# Shaping a minibinder against a cupin domain

The target is a cupin type-2 domain-containing protein, and the sequence here may cover just one domain of it. The site is a largely hydrophobic face of β-strands, bordered by loops that carry charged side chains.

Target sequence: MSTRNAALFGTVVHWDELPVTQVRPGVRRRVYATDEVMICHHELEVGMTLNPHRHEDFDQLVHIAEGRANYYVDGVAHDMRAGSFLLVPRGSEHYVEPTETPCVNIDFFVPPRADLLP

Starting design, a helical minibinder of 91 residues: MLTKAEQIVKNYREIAKLYEEGKDLELAEKELKKFYKQMLDIFPDTFSKETLEKLYQQIKDRGDAQTFKAVFYYAVFIAGRKDIFQLALSN

A model of the two together, with the target as the first chain:
Amino acid sequence: MSTRNAALFGTVVHWDELPVTQVRPGVRRRVYATDEVMICHHELEVGMTLNPHRHEDFDQLVHIAEGRANYYVDGVAHDMRAGSFLLVPRGSEHYVEPTETPCVNIDFFVPPRADLLP
Amino acid sequence: MLTKAEQIVKNYREIAKLYEEGKDLELAEKELKKFYKQMLDIFPDTFSKETLEKLYQQIKDRGDAQTFKAVFYYAVFIAGRKDIFQLALSN
């Protein structure tokens, strides 16, 4: 597999320099992808539509960089604040409900999510 | 003579290979325990011992390469260790 985002290799990257996608109202995503790991930066608004979902192909590490959120894994709420992290196993239903804004959720995927690659 | 960052990445790759092959998980866990202690020395101000122990236990419970790699990249990313992050991506 060839290296993805090779132009970003060896350089300082700022989140505000990466393209932003409004995934849905209240959810703005930026993607940093390499051949081994994908890192997604999400800005979340209180009142955003909740999106329960699951991934069968990878585990996901969730980090709250700013604000506060309830993070649900298989129906169990985890109160997360700046500095909190949680490992979500593949196959587990999960979603985030921000409770304090600004709320920034950073996700780590190995392997990179194919559905988010250009 | 390897730099500290180069040694960390070498150890990361060896452990990832052990988990990918899946043939000797006992050895993988032994090397993971040594690596966990090495990470404590590298990131003394970023992660508490308790936090790194939780990450270590998550890798041990899953016993696979994807979990190990995700935790590694998370830890070096949060610690701001761009040098280790970039070396790990190089081949």

The target's strands present Ile39, Leu61, His63, Phe85, Leu87 and Phe108, with Glu36, Asp59, Arg90 and Val110 in the surrounding loops. The binder lays helix 4 across this face, flanked by helices 3 and 5.

Every structure and every effect on binding here is a computational call, with nothing measured. Each step makes substitutions in the reference, the best design so far, and is compared with it.

## Step 1: Y74F/K82E

Binder Tyr74, on helix 4, lies against target Leu61, His63, Phe85 and Phe108 and hydrogen-bonds to His63. Lys82, on helix 5, grazes target Val12. Introducing Y74F/K82E is predicted to lower binding, and the pair is dropped.

The variant cannot be placed reliably on the target, so there are no contacts to tell us whether the lost hydroxyl or the reversed charge is responsible.

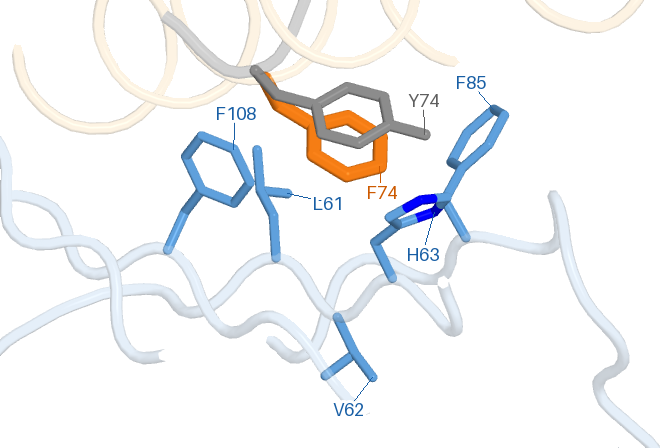
Y74F, with the old side chain in gray, the new one in orange, and target Leu61, His63, Phe85 and Phe108 in blue. Only one of the repeated predictions is pictured each time, with dashes for its possible hydrogen bonds; the text follows the consensus of the predictions, so the two can differ.

## Step 2: S90A

Ser90, on binder helix 5, only brushes target Phe9. With S90A, the predicted hold on the target is neither tighter nor looser, and the reference stands.

Alanine makes the same glancing contact, which suggests that the hydroxyl contributes little.

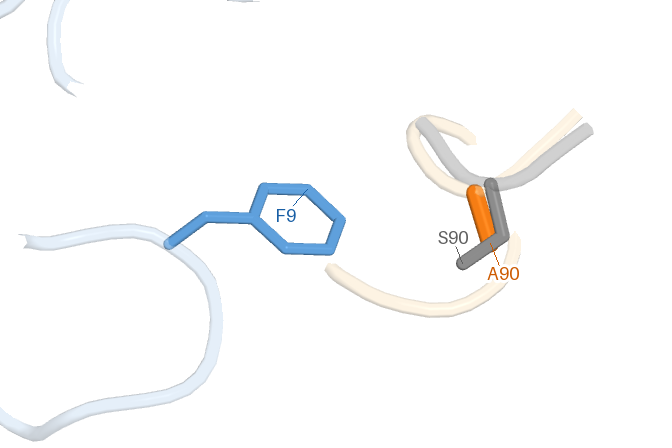
S90A beside target Phe9.

## Step 3: L55W

Leu55, on binder helix 3, rests on target Phe85. L55W is modelled as a probable impairment, so leucine stays.

Tryptophan still meets target Phe85, but binder Ile78 loses its contact with target His63. Perhaps the large, rigid indole fits only by nudging helix 4 out of position.

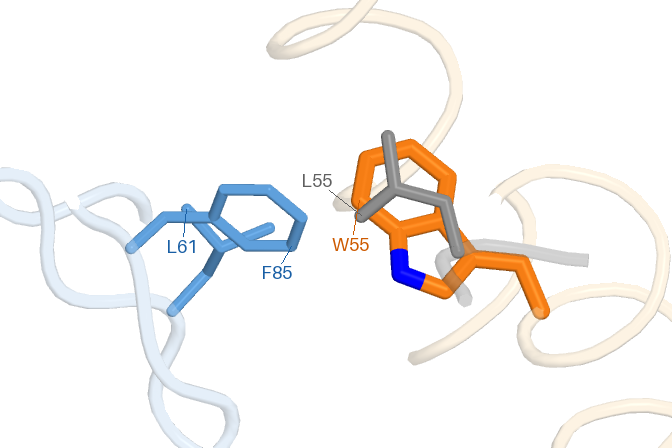
L55W beside target Leu61 and Phe85.

## Step 4: K69M/K82R

Binder Lys69, on helix 4, leans on target Val110, while Lys82 just reaches target Val12. Introducing K69M/K82R is expected to lower binding sharply, and both lysines remain.

No dependable bound arrangement emerges. One substitution removes a charge and the other keeps it, but the contacts cannot explain so large a loss.

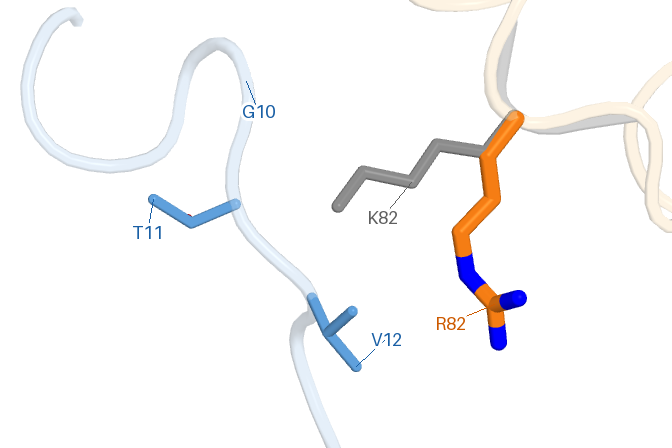
K82R, laid onto the earlier design's pose, near target Gly10, Thr11 and Val12.

## Step 5: A70L

Ala70, on binder helix 4, touches only target Val110. With A70L the computed hold is tighter, and this variant becomes the reference.

Leucine reaches target Asp59, Gln60, Leu61, Leu87, Phe108 and Phe109 as well as Val110. It probably fills a mostly nonpolar hollow that a methyl group leaves empty. That apparently outweighs the losses at the rim, where binder Asp64 gives up its salt bridge to target Arg90, Gln66 its contact with Pro111, and Thr67 its hydrogen bond to Asp59.

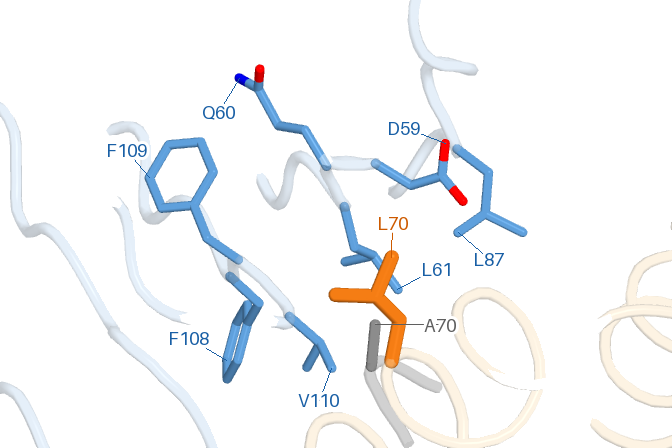
A70L among target Asp59, Gln60, Leu61, Leu87, Phe108, Phe109 and Val110.

## Step 6: L55M/R62E

On binder helix 3, Leu55 contacts target Phe85, and Arg62 forms a salt bridge with target Asp59 while sitting near the like charge of Arg90. L55M/R62E is predicted to be a wash and is not kept.

Methionine preserves the Phe85 contact, while glutamate finds no lasting partner. The salt bridge may be worth little because it comes with repulsion from Arg90.

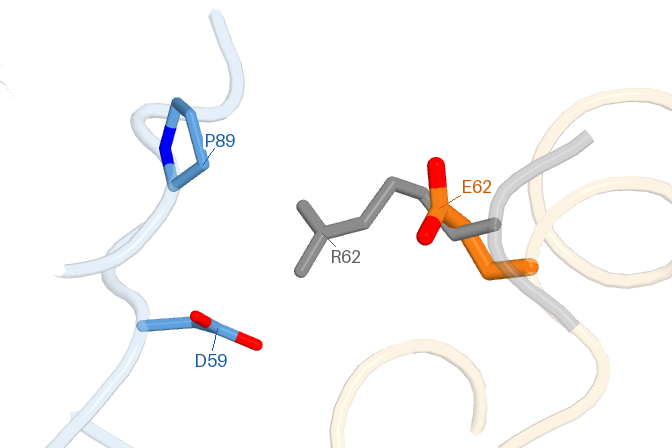
R62E near target Asp59 and Pro89.

## Step 7: Y74S/F77Q

Both positions are aromatics on binder helix 4. Tyr74 covers target Leu61, His63, Phe85 and Phe108, and Phe77 covers Ile39 and Phe108. Introducing Y74S/F77Q lowers predicted binding, so both rings stay.

Serine retains only Leu61 and Phe108, while glutamine keeps the partners of Phe77. Binder Phe47, Ile78 and Phe85 pick up contacts elsewhere, but these apparently cannot make up for putting smaller, polar groups on a hydrophobic surface.

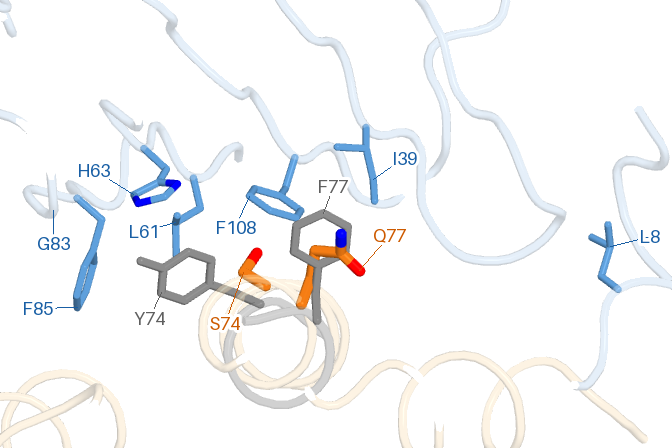
Y74S/F77Q with target Ile39, Leu61, His63, Phe85 and Phe108.

## Step 8: Q66E

Gln66, on binder helix 4, hydrogen-bonds to target Arg90 and lies against Val110. Q66E leaves the modelled hold about where it was, and the reference is unchanged.

Glutamate keeps the Val110 contact and forms a salt bridge with Arg90, but it also sits near target Asp59. Attraction and repulsion plausibly cancel.

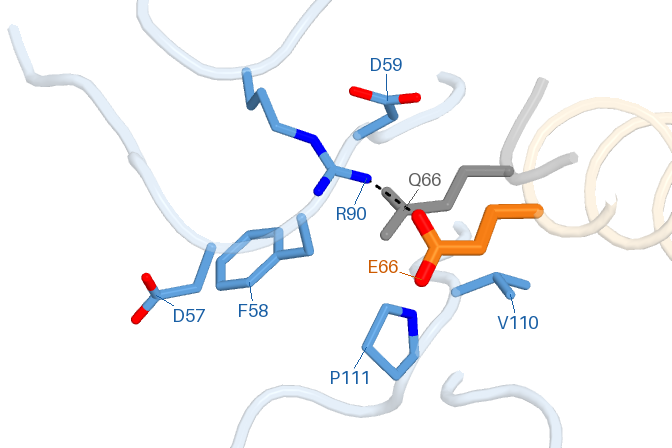
Q66E with target Asp59, Arg90 and Val110.

## Step 9: D64S/L89I

Asp64, in a binder loop, sits close to the like charge of target Asp59, and Leu89, on helix 5, touches target Thr34. D64S/L89I is computed to be a probable improvement, and both substitutions join Leu70 in the reference.

Serine only skims Asp59, binder Thr67 regains its hydrogen bond to that residue, and isoleucine stays on Thr34. Relief of charge repulsion is an appealing explanation, although neither substitution is tested alone.

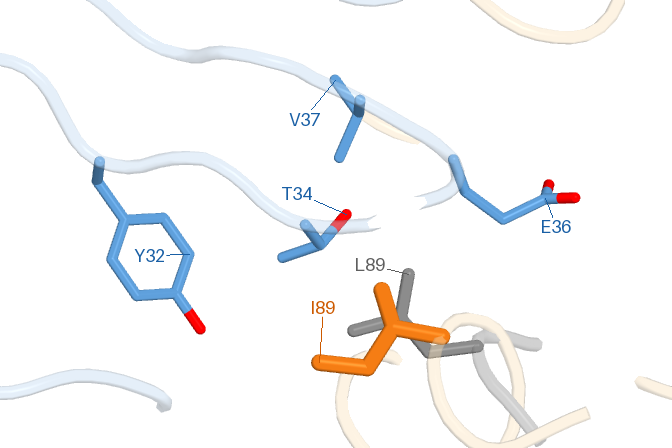
L89I with target Tyr32, Thr34, Glu36 and Val37.

## Step 10: Y74L

Binder Tyr74 still sits on target Leu61, His63, Phe85 and Phe108, with its hydrogen bond to His63. Introducing Y74L is predicted to weaken binding, and tyrosine is retained.

Leucine touches the same residues without the hydrogen bond, while binder Gln66 gains a contact with target Asp59 and a hydrogen bond to the Val110 backbone. Hydrophobicity alone seems insufficient here, perhaps because a flat ring covers the patch more closely than a branched chain.

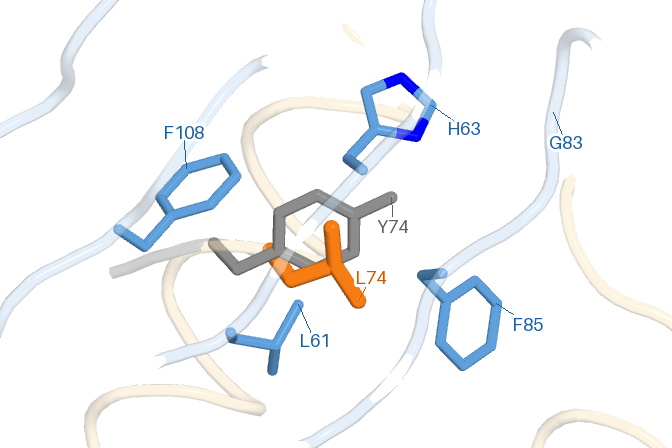
Y74L against target Leu61, His63, Phe85 and Phe108.

## Step 11: L70K/G80A

Binder Leu70 nestles among target Asp59, Gln60, Phe108, Phe109 and Val110, whereas Gly80, in a binder loop, has no persistent target contact. With L70K/G80A the expected hold is far looser, and the pair is discarded.

Lysine hydrogen-bonds to the Asp59 backbone and lies along target Gln60, Leu61, Phe108 and Val110. Ala80 finds no stable partner, and binder Gln66 loses its hydrogen bond to target Arg90. Burying a charge is the likeliest cost, though replacing a glycine could also strain the loop.

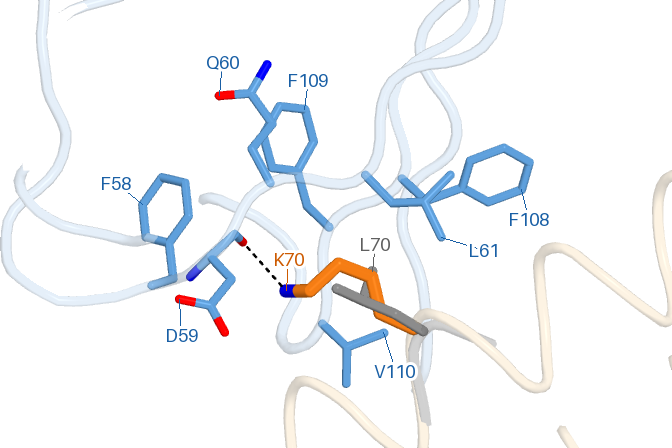
L70K among target Asp59, Gln60, Leu61, Phe108 and Val110.

## Step 12: L70W/I78V

On binder helix 4, Leu70 occupies the hollow beside target Phe108 and Val110, and Ile78 touches target His63. L70W/I78V is modelled as a probable impairment, and a large one, so the reference stands.

The variant has no trustworthy placement on the target. Tryptophan may be too big for the hollow, but the shortened side chain at 78 could contribute.

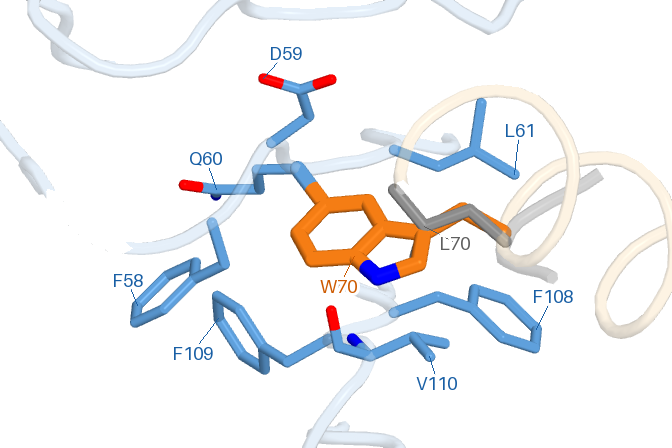
L70W with target Asp59, Gln60, Leu61, Phe108 and Val110.

## Step 13: L70G/F85A

Binder Leu70 sits in the same hollow, and the binder's own Phe85, on helix 5, contacts target Tyr32, Val37 and Ile39. Introducing L70G/F85A is expected to lower binding greatly, and neither substitution is kept.

The bound geometry is again uncertain. Removing two large hydrophobic side chains presumably costs much buried surface, and glycine may also destabilize helix 4.

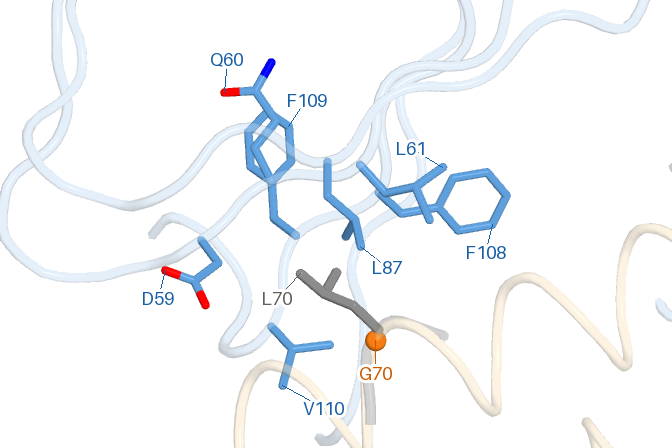
L70G, laid onto the earlier design's pose, with target Asp59, Gln60, Phe108, Phe109 and Val110.

## Step 14: R62K/Y74F

Binder Arg62 pairs with target Asp59, touches Pro89 and lies near Arg90, while Tyr74 offers its ring to the strands and its hydroxyl to target His63. With R62K/Y74F the predicted hold is essentially unchanged, and the reference stays.

Lysine merely grazes Pro89, and phenylalanine keeps the ring's packing partners. Binder Gln66 adds contacts with target Asp59 and the Val110 backbone, and Phe77 reaches target Trp15. Set beside Y74L, this suggests that the ring matters more than the hydroxyl. It also casts suspicion on K82E in step 1, although the reference there is different.

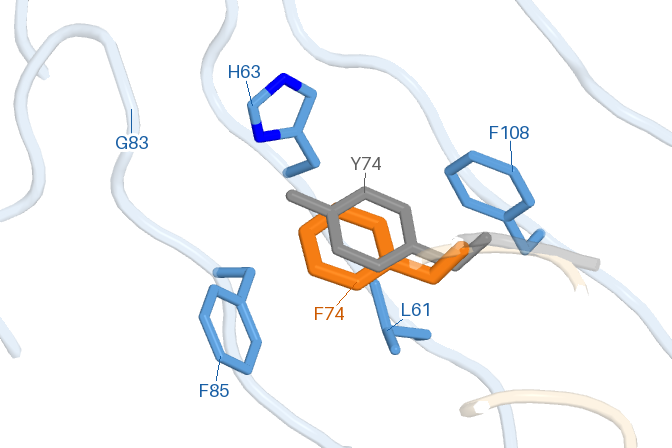
Y74F against target Leu61, His63, Phe85 and Phe108.

## Step 15: T51S/Q66Y

Thr51, on binder helix 3, rests on target Phe85. Binder Gln66 hydrogen-bonds to target Arg90 and touches Val110 and Pro111. T51S/Q66Y is computed to be a probable wash and is set aside.

Serine nearly loses Phe85, while tyrosine spreads over target Asp59, Arg90, Val110 and Pro111 without the hydrogen bond. Either both rim positions are tolerant or their effects offset each other.

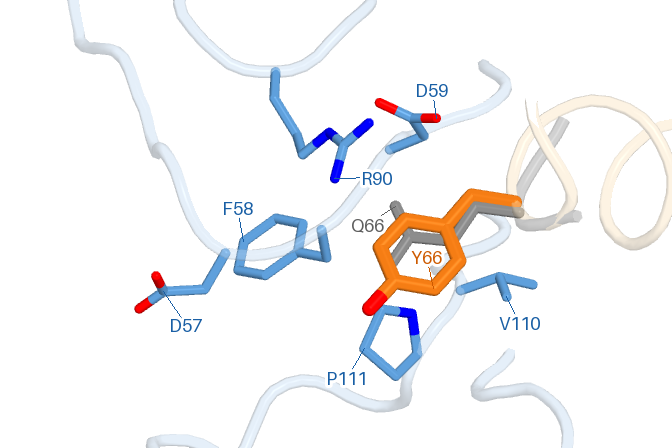
Q66Y with target Asp59, Arg90, Val110 and Pro111.

## Step 16: Y74K/I78V

Binder Tyr74 and Ile78 both meet target His63, and the tyrosine also covers Leu61, Phe85 and Phe108. Introducing Y74K/I78V is predicted to reduce binding severely, so the pair is dropped.

Both new side chains keep those neighbours, but the His63 hydrogen bond goes. Binder Phe47, Gln66 and Tyr73 gain contacts, while binder Phe85 loses target Ile39. The likely problem is a charge where a ring lay on nonpolar surface, though valine's share cannot be separated.

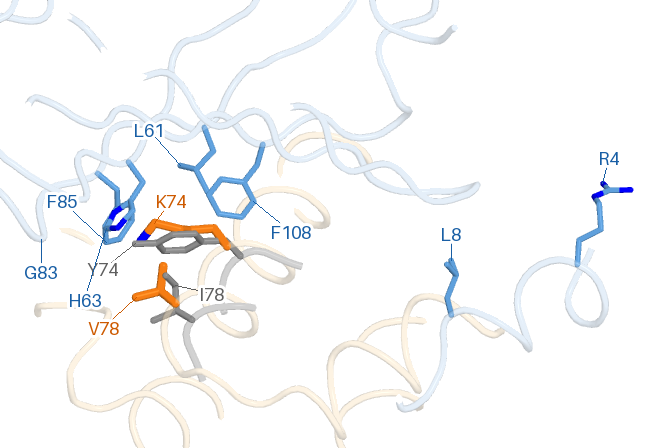
Y74K/I78V with target Leu61, His63, Phe85 and Phe108.

## Step 17: R62L/I78G

Binder Arg62 bridges to target Asp59 and touches Pro89, and Ile78 leans on target His63. With R62L/I78G the modelled hold is looser, and the reference is retained.

Leucine only brushes target Leu87, glycine makes no lasting contact, and binder Thr67 loses its hydrogen bond to Asp59. Since other pairs replace Arg62 without evident cost, the stronger suspect is glycine, which removes packing and favors helices poorly.

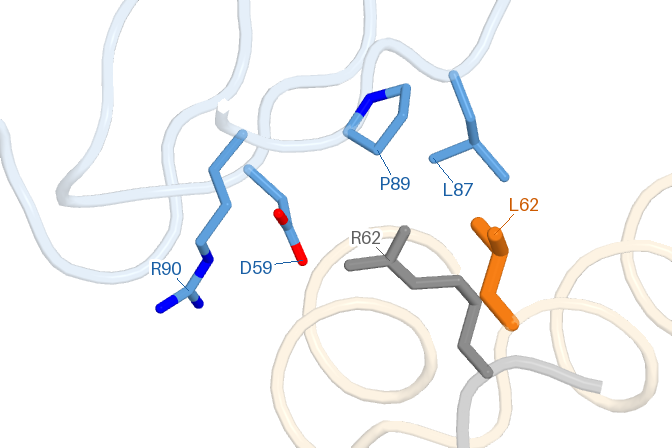
R62L near target Asp59, Leu87, Pro89 and Arg90.

## Step 18: Q58M/K82I

Gln58, on binder helix 3, lies against target Leu87, while binder Lys82 now has no consistent target contact. Q58M/K82I is predicted to be an improvement and becomes the reference.

Methionine spans target Phe85 and Leu87, whereas isoleucine finds no regular partner. Binder Arg62 also reaches Leu87, and Gln66 gains a contact with target Asp59 and a hydrogen bond to the Val110 backbone. Wider hydrophobic coverage by methionine is a plausible reason, but an indirect effect of K82I cannot be excluded.

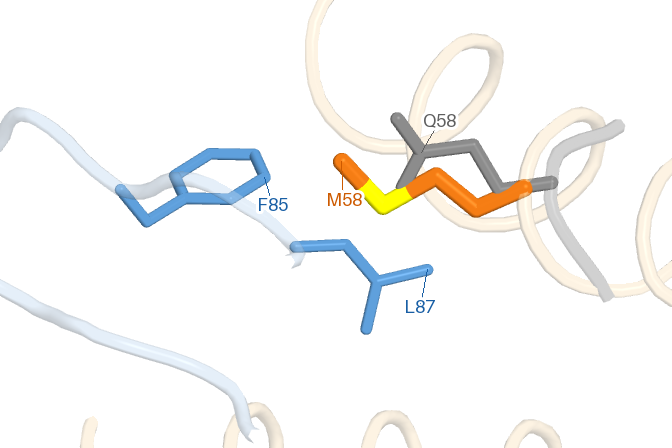
Q58M beside target Phe85 and Leu87.

## The final design

The best design overall carries Q58M/D64S/A70L/K82I/L89I. It is predicted to bind far better than the starting design, and its interface is modelled with confidence.

Final sequence: MLTKAEQIVKNYREIAKLYEEGKDLELAEKELKKFYKQMLDIFPDTFSKETLEKLYQMIKDRGSAQTFKLVFYYAVFIAGRIDIFQLAISN

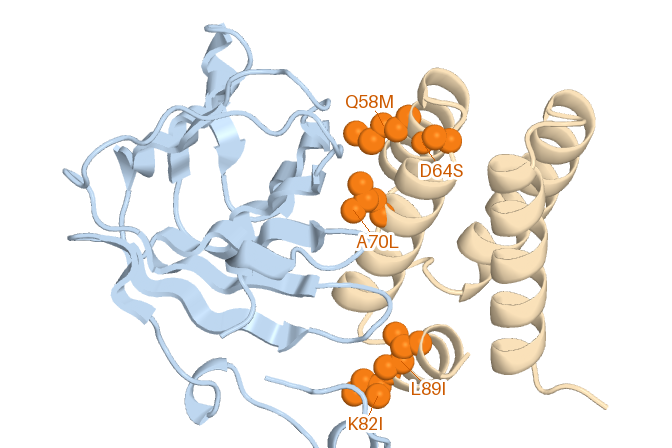
The whole final complex, with the target in pale blue, the binder in pale orange and the side chains that differ from the start as orange spheres.

## What this target wants from a binder

The predictions favor a hydrophobic face on helix 4, anchored at binder positions 70 and 74. Position 70 does best with leucine, the only substitution that improves predicted binding when tested alone, filling the hollow beside target Phe108 and Val110. Position 74 prefers an aromatic ring over target Leu61, His63, Phe85 and Phe108, and its hydroxyl appears optional.

Around these anchors, the favored design extends the nonpolar cover. Binder Phe77 and Phe85 lie over target Ile39, Ile78 on target His63, and Met58 across target Phe85 and Leu87, though the evidence for each comes from paired substitutions. At the rim, target Asp59 and Arg90 lie close together, so a charge that attracts one tends to repel the other, and the favored design has a neutral serine at 64.

The predictions argue against tryptophan at binder position 55 and leucine at 74. With the caution that paired substitutions require, they also disfavor lysine at either anchor, tryptophan or glycine at 70, and smaller or polar replacements for the hydrophobic side chains that cover the strands.